Editing a minibinder against a fungal ABM domain protein

The target is an ABM domain-containing protein, or possibly one domain of it, from Tulasnella calospora MUT 4182. Its site spans a helical stretch, the following loop, neighboring strands and the N-terminus.

Target sequence: MSQDLSQFPSGKIILLAQIEAVSVDAANQIAQLLLAIKKNVEEAEPDSLTYRLSQFGTKIVVFEEYKDQKAVKFHEESEAYKALMEAAGTLVTKPPNIEYYREL

Starting binder, 74 residues: NEEYEEFLENPDVDYMEQKWEIIFLVQKKVSLKQAREILERIIELFESAEDPERKEQLADLIEIVKKIIAKREQ

The two are predicted to dock like this:
């Protein structure tokens, strides 16, 4: 179930990503890819305001905060993000669940 | 097979959701031959798309699907 990013033409965007790995070992590999993404966020994405990673067994949750739509798109075009996408098919049970919210 | 086309052409589906679904399909659900057929169809959609933003999205999708197929061919 996804909301459409176009519904956020202006203003801050909260993004929740939920990932289910095929095994704990796969989850650990995804975590390493996400840590590389987080490092790129910290070094190169000034409009990516929050990038918090959480893991419980095979489940990973990413809590993200962006200044606007352009920040989300910039994040998703990064080489680190693409590396996760290229690796995902052997590691996840299904496509990540991605939901967008307004900050209250 | 044909379900992915309807999904990809659905204007109510967010592009990142489309992208992840296609990537998962090409990586895990289909044969290499079927993955190549999917790429060819995406290229056709790109060539016929009139909206510049949509063309950019489809170009982005083509790029990553090509990389996935190349990796599978190893």
């Amino acid at each position: 179930m996804s909301q459409d990013l176009s519904q956020f033409p202006s203003g801050k965007i909260i993004l929740l990503a939920q990932i289910e790995a095929v095994s704990v070992d796969a989850a650990n590999q995804i975590a390493q890819l996400l840590l590389a993404i987080k490092k790129n966020v910290e070094e190169a994405e000034p409009d990516s305001l929050t990038y918090r990673l959480s893991q419980f067994g095979t489940k990973i949750v990413v809590f993200e905060e962006y200044k606007d739509q352009k920040a989300v798109k910039f994040h998703e075009e990064s080489e680190a993000y693409k590396a996760l996408m290229e690796a995902a098919g052997t590691l996840v049970t299904k496509p990540p669940n991605i939901e967008y919210y307004r900050e209250l | 097979n044909e379900e992915y086309e309807e999904f990809l052409e659905n204007p109510d589906v967010d592009y990142m959701e489309q992208k992840w679904e296609i990537i998962f399909l090409v990586q895990k659900k289909v044969s290499l031959k079927q993955a190549r057929e999917i790429l060819e169809r995406i290229i056709e959609l790109f060539e016929s798309a009139e909206d510049p933003e949509r063309k950019e999205q489809l170009a982005d999708l083509i790029e990553i699907v090509k990389k996935i197929i190349a990796k599978r061919e190893q």

All structures and binding outcomes here come from computation, not measurement. Each variant is made from the best design so far, the parent.

The first edit, M16Y, replaces a methionine in the binder's second helix that packs against target Glu76, Tyr81 and Met85. For binding to the target, it is predicted to be very harmful. No reliable pose emerges, perhaps because tyrosine is too long and rigid for the space. The starting design remains the parent.

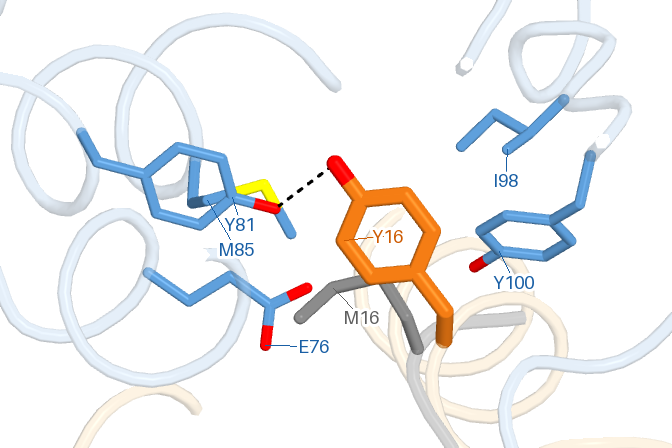
M16Y near target Glu76, Tyr81 and Met85, with the old side chain gray, the new one orange and target residues blue. These views use one predicted model apiece and draw its polar contacts as dashes; the text goes by what most predictions agree on, which may be fewer bonds.

In Q27M/E63R/K71N, binder Gln27 starts out hydrogen-bonded to the target backbone at Glu86 and Gly89, Glu63 grazes target Lys82, and Lys71 has no steady partner. Judged against the parent, the variant confers diminished predicted binding and is dropped. Its placement is uncertain. Methionine cannot replace the amide's hydrogen bonds, and arginine might repel Lys82, but the causes are not separable.

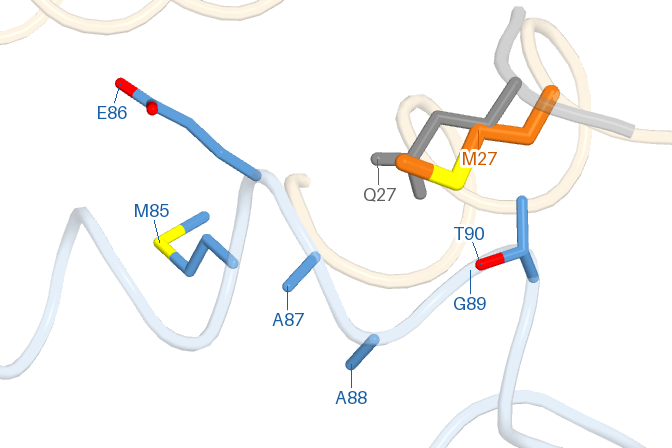
Q27M beside target Glu86 and Gly89.

D14T/Y15F/I23A/F24Y changes binder Asp14, which bonds to target Leu5 and Tyr100 but sits near the like-charged Asp4, and Tyr15, which has no stable contact. Ile23 rests on target Met85, and Phe24 on the Val92 to Pro95 loop. With these edits, the binder is predicted to bind more tightly, and this becomes the parent. Tyr24 keeps the ring packing, reaches Gly89 and hydrogen-bonds to the Thr93 backbone. Ala23 still meets Met85, Phe15 touches target Asp4 and Ser6, and Thr14 loses its contacts. The added bond and reduced repulsion may both contribute.

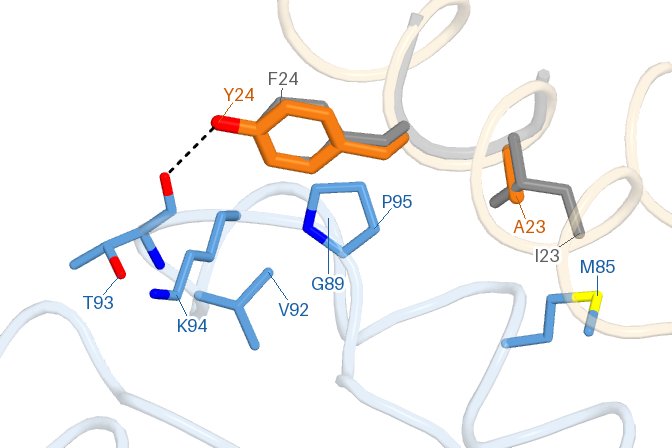
F24Y and I23A with target Met85, Gly89 and Val92 to Pro95.

Next is D12S/K19M/E56R. Binder Asp12 is free of the target, Lys19 lies on target Met85, and Glu56 is close to target Glu77. For binding, the combination is predicted to be beneficial and is carried forward. Arg56 forms a salt bridge with Glu77, Met19 packs on target Glu76 and Tyr81, and Ser12 brushes target Gln3. Binder Thr14 now bonds to target Tyr100. Turning repulsion into attraction is a plausible reason, though no edit is isolated.

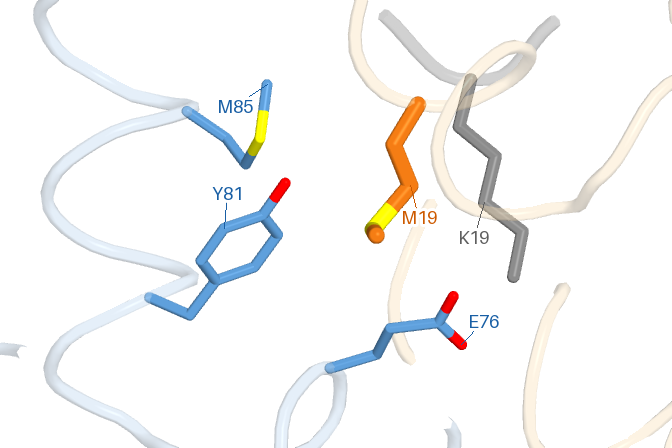
K19M among target Glu76, Tyr81 and Met85.

D60S replaces a binder aspartate that now forms a salt bridge with target Lys82. Relative to the parent, it confers essentially no change in predicted binding and is not kept. Serine only skims Lys82, so this bridge appears dispensable, possibly because binder Glu63 pairs with the same lysine.

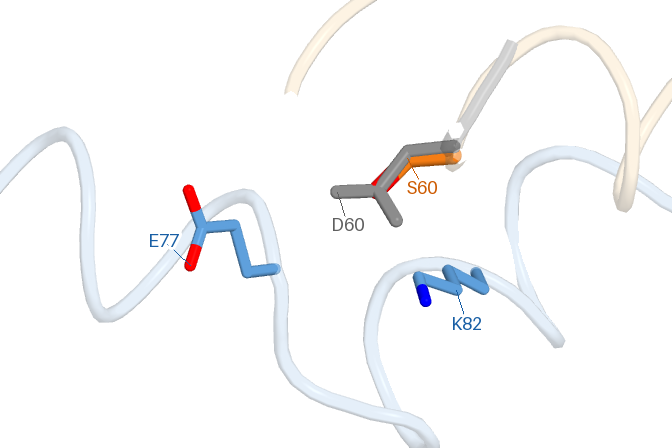
D60S near target Glu77 and Lys82.

P11D/Q27L/I64V alters the binder's noncontacting Pro11, its backbone-bonding Gln27, and Ile64, which packs on target Lys82, Met85 and Glu86. The resulting binder is expected to bind far more loosely, so the parent stays. There is no dependable pose. Leucine cannot bond as glutamine does, valine offers less packing surface, and losing proline may loosen the binder's loop.

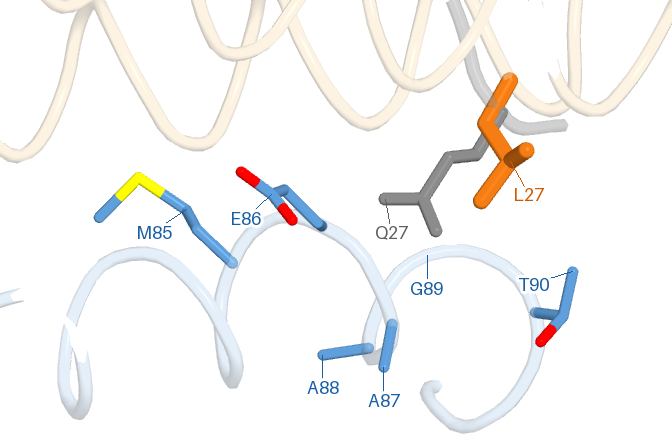
Q27L beside target Met85 and Gly89.

P11K/E63H pairs another edit at Pro11 with one at binder Glu63, which bridges to target Lys82 while lying near Glu79. For predicted binding, the pair is strongly harmful and is discarded. His63 holds no contact, Lys11 just reaches target Asp4, and binder Thr14 loses its bond to target Tyr100. Either the lost bridge or a disturbed loop could be responsible.

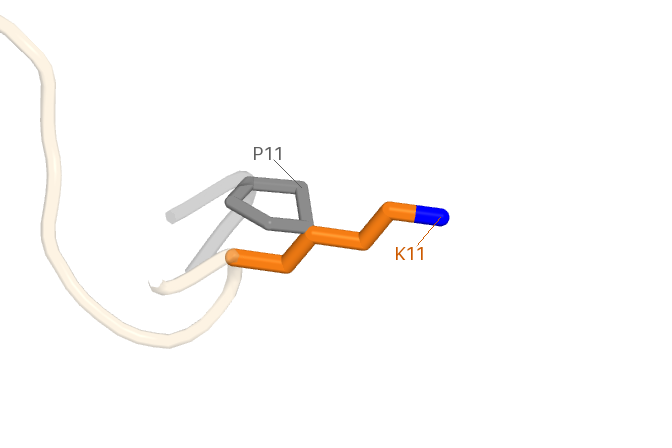
P11K, with no target residue close enough to draw.

In T14Y/E21F/Y24E, binder Thr14 initially touches target Leu5 and Tyr100, Glu21 grazes target Pro95, and Tyr24 covers the Val92 to Pro95 loop. Judged against the parent, the variant confers greatly diminished predicted binding and is rejected. The model cannot place it with confidence. Glutamate is probably a poor substitute for a ring lying on that loop, and the new aromatics may also crowd the interface.

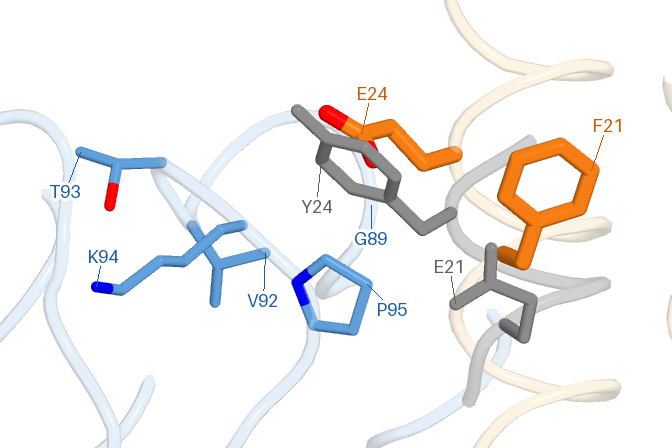
Y24E and E21F beside target Val92 to Pro95.

M16K/E53Q/I64E/K67N edits binder Met16, now against target Leu15, Glu76, Tyr81 and Ile98, and Glu53, against target Lys73. Ile64 and Lys67 both meet target Glu86, the lysine through a salt bridge. Once these edits are made, the binder is predicted to bind much more loosely, and the parent stands. No trustworthy pose results. Likely costs include a charge in the largely nonpolar pocket and an acid facing Glu86 without the compensating lysine.

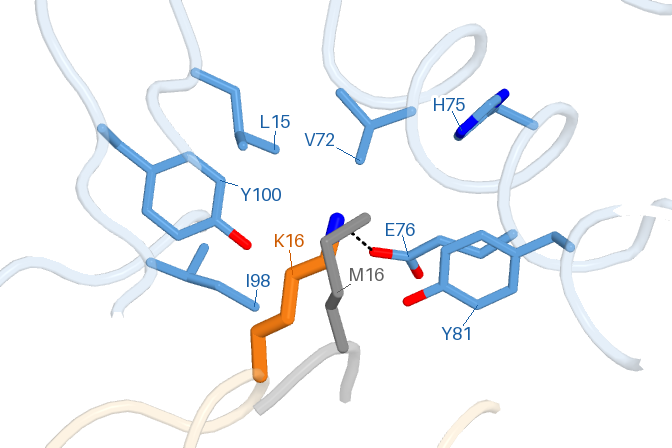
M16K with target Leu15, Glu76, Tyr81 and Ile98.

S12E/M16Y/M19R/E21N changes that pocket methionine, binder Met19 on target Glu76 and Tyr81, and the lightly engaged Ser12 and Glu21. For binding, the set is predicted to be severely harmful and is not retained. Arg19 gains a salt bridge to Glu76, but Tyr16 touches only target Leu5 and Glu76, and the binder's contacts with target Ile98 at position 17 and Tyr100 at position 14 disappear. As with M16Y alone, tyrosine seems to fit badly.

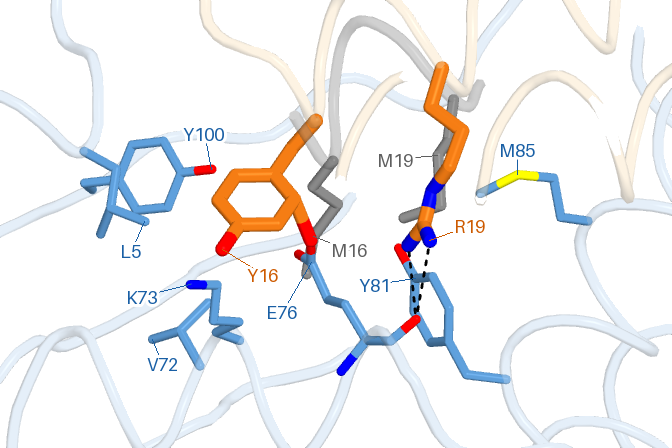
M16Y and M19R near target Leu5, Glu76 and Tyr81.

F15I/Y24T/E53Q replaces binder Phe15, in slight contact with target Glu76, the loop-covering Tyr24, and Glu53, which touches target Lys73 near Glu77. Compared with the parent, it confers much weaker predicted binding and is set aside. Gln53 bonds to Lys73, but Ile15 touches nothing steadily and Thr24 reaches only target Gly89 and Pro95. The Thr14 bond to target Tyr100 also goes. Losing the ring's coverage and backbone bond probably matters.

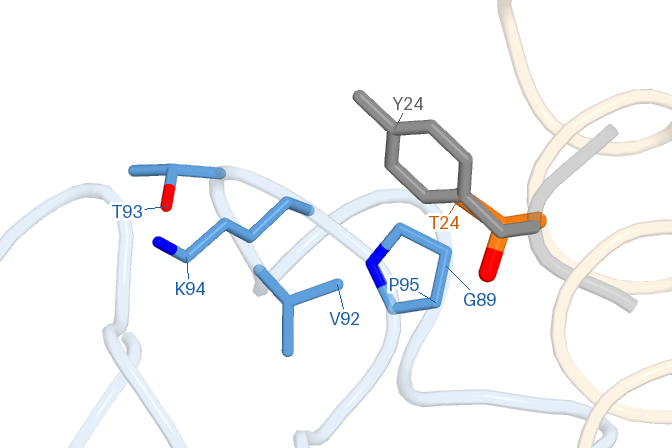
Y24T beside target Gly89 and Val92 to Pro95.

S12G/A23E/Y24F/I68V involves binder Ser12 near target Gln3, Ala23 on target Met85, Tyr24 bonded to the target's Thr93 backbone, and Ile68 on target Glu86. With this set in place, the binder is expected to bind far more loosely, and the parent is unchanged. The pose is unresolved. Phenylalanine lacks the bonding hydroxyl, but the starting design docked with it, so an acid beside Met85 may be the larger problem.

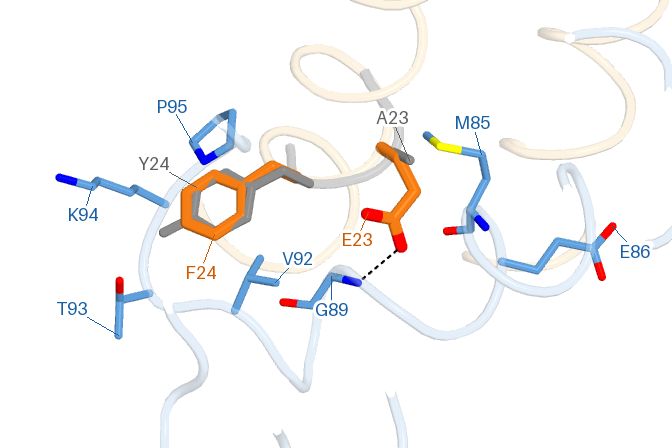
Y24F and A23E near target Met85, Glu86 and Thr93.

V13M/L61A changes binder Val13 and Leu61, neither in steady contact with the target. For binding, the pair is predicted to be beneficial and becomes the parent. Met13 grazes target Gln3 and Ala61 stays clear. Binder Glu21 gains packing on target Pro95, while Trp20 loses its bond to target Tyr81 and Met19 leaves Glu76 and Tyr81. These contacts do not readily explain the gain.

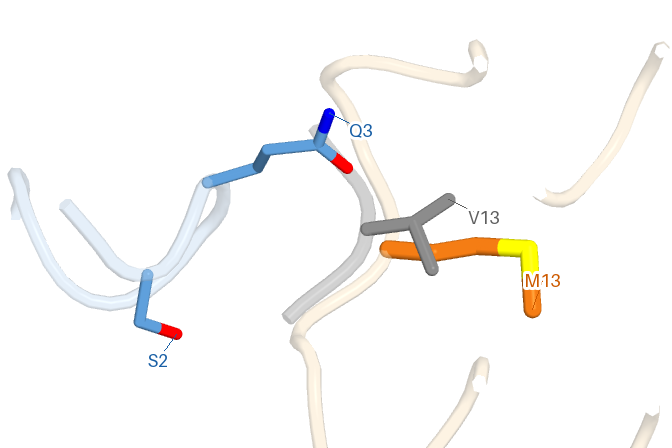
V13M near target Ser2 and Gln3.

M16H replaces the binder methionine lying against target Leu15, Glu76, Tyr81 and Ile98. Judged against the parent, it confers improved predicted binding and is carried forward. His16 packs on Tyr81 and Ile98 and hydrogen-bonds to Tyr81, while binder Trp20 gains contact with target Val92. A compact ring that can stay neutral plausibly supplies a polar partner without tyrosine's bulk or lysine's charge.

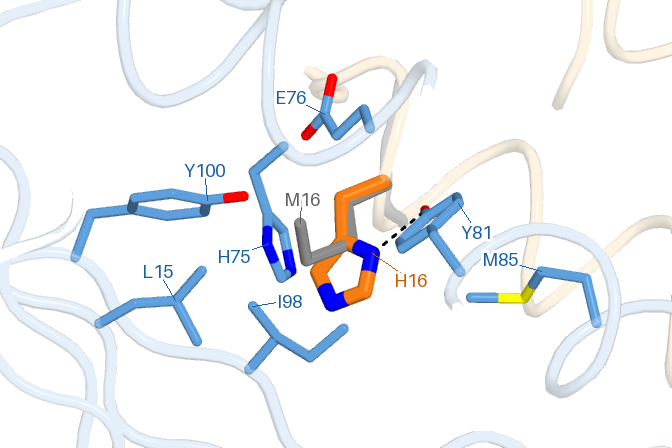
M16H with target Leu15, Glu76, Tyr81 and Ile98.

In R54G/E63V, binder Arg54 begins at the fringe of target Gln3, and Glu63 bridges to target Lys82 near Glu79 and Glu86. Once edited, the binder is predicted to bind much more loosely, so the parent is kept. Neither new residue holds a contact. The bridge is lost, and glycine and valine may also weaken the binder's fourth helix.

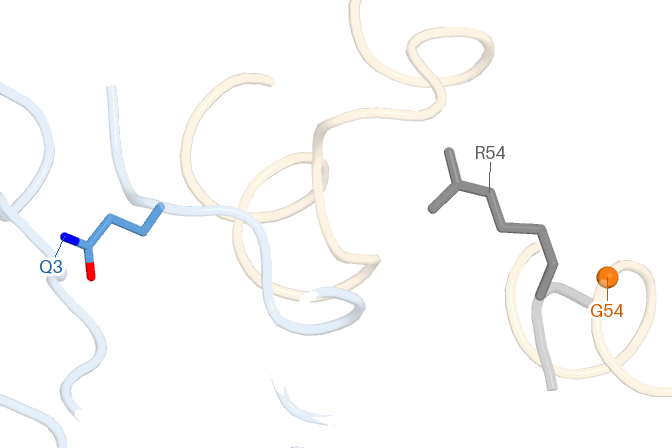
R54G near target Gln3.

T14N/H16Y alters binder Thr14, on target Leu5 and Tyr100, and His16, bonded to target Tyr81. For binding, these edits are predicted to be very harmful and are dropped. Asn14 keeps the Tyr100 hydrogen bond but loses the packing. Tyr16 touches target Glu76 and Tyr81 without the bond or the Ile98 contact, again suggesting that this ring is oversized.

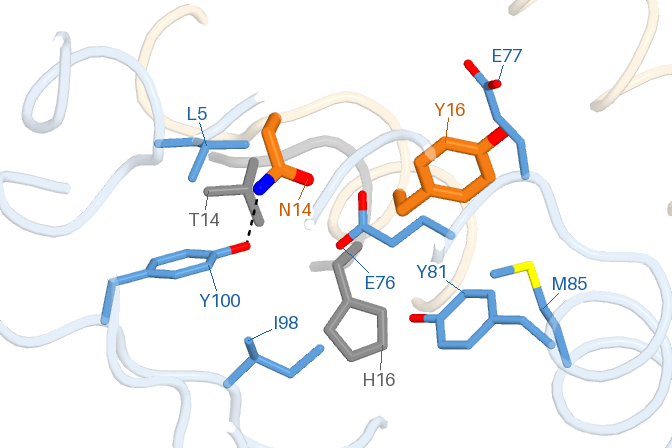
H16Y and T14N with target Leu5, Tyr81, Ile98 and Tyr100.

E21N/R36K/I68E changes binder Glu21 on target Pro95, the noncontacting Arg36, and Ile68 on target Glu86. Against the parent, it confers sharply diminished predicted binding and is not kept. Asn21 still meets Pro95 and Lys36 stays free, but Glu68 leaves Glu86, and binder Glu63 loses its bridge to target Lys82. Repulsion from Glu86 may be shifting the fourth helix.

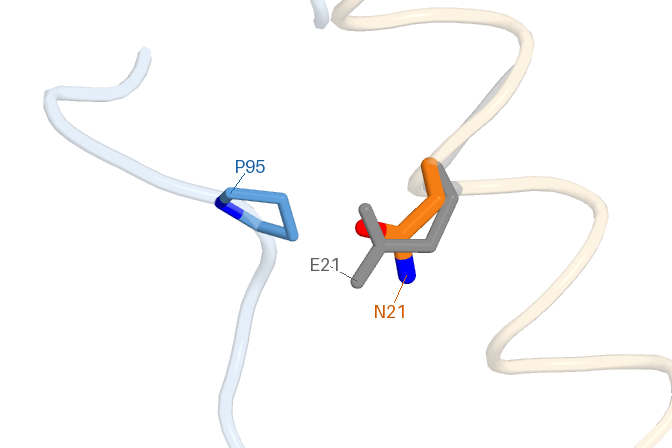
E21N beside target Pro95.

E9Y/A23D/Q27E replaces the binder's unengaged Glu9, Ala23 close to target Met85 and Gly89, and Gln27, bonded to the target backbone at Glu86 and Gly89. This binder is expected to bind far more loosely, leaving the parent in place. No credible pose is found. Charged carboxylates cannot donate hydrogen bonds to backbone carbonyls, and may be repelled at the end of this target helix.

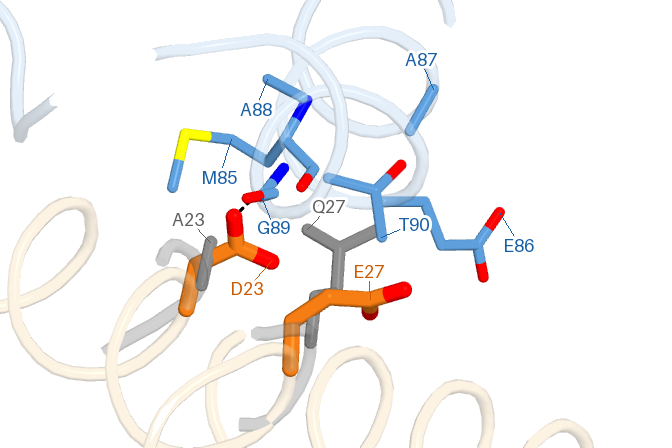
Q27E and A23D near target Met85, Glu86 and Gly89.

I22V/Q34E/S48K edits binder Ile22, Gln34 and Ser48, none with a lasting target contact. For predicted binding, the variant is inconsequential and is not carried forward. The new residues also stay off the target, which probably explains the tolerance.

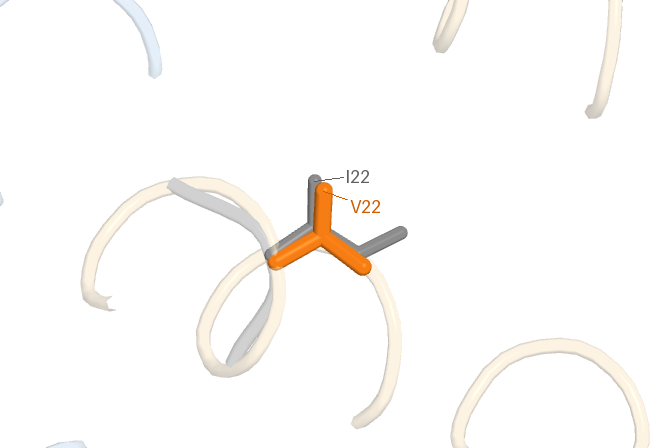
I22V, with no target residue near enough to show.

The best design overall carries D12S/V13M/D14T/Y15F/M16H/K19M/I23A/F24Y/E56R/L61A. It is predicted to bind far better than the start, with a confidently modelled interface.

Final sequence: NEEYEEFLENPSMTFHEQMWEIAYLVQKKVSLKQAREILERIIELFESAEDPERKRQLADAIEIVKKIIAKREQ

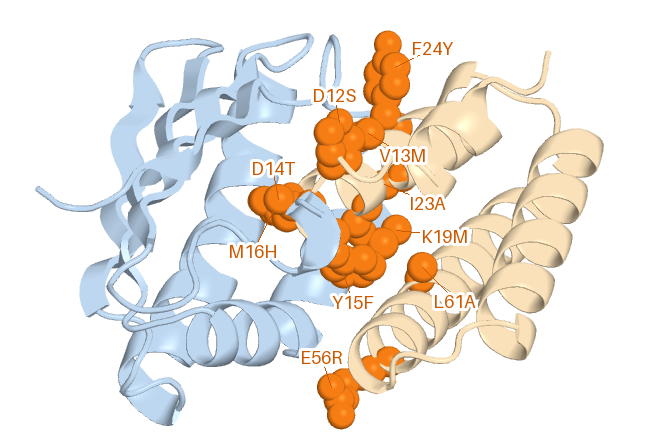
The final complex, with the target pale blue, the binder pale orange and side chains that differ from the start as orange spheres.

The predictions favor a binder whose second helix combines nonpolar packing with well-placed hydrogen bonds. Histidine at binder position 16, against target Tyr81 and Ile98, is the one gain traced to a single edit. Trp20, never varied, packs on target Leu84, Met85, Ala88, Val92, Pro96 and Ile98. Support for the rest comes from combined edits: tyrosine at 24 over the target's Val92 to Pro95 loop, glutamine at 27 for the backbone at Glu86 and Gly89, a small nonpolar residue at 23, and threonine at 14 against Leu5 and Tyr100.

Along the binder's fourth helix, the predictions favor complementary charges: Arg56 for target Glu77, Glu63 for Lys82 and Lys67 for Glu86, with isoleucines packing at 64 and 68. The bridge from Asp60 appears optional. They disfavor tyrosine at 16 and, with less certainty about the individual edits, lysine there, loss of the ring at 24, replacement of Gln27, Glu63 or Pro11, and acids at 23, 64 or 68, near target Met85 and Glu86.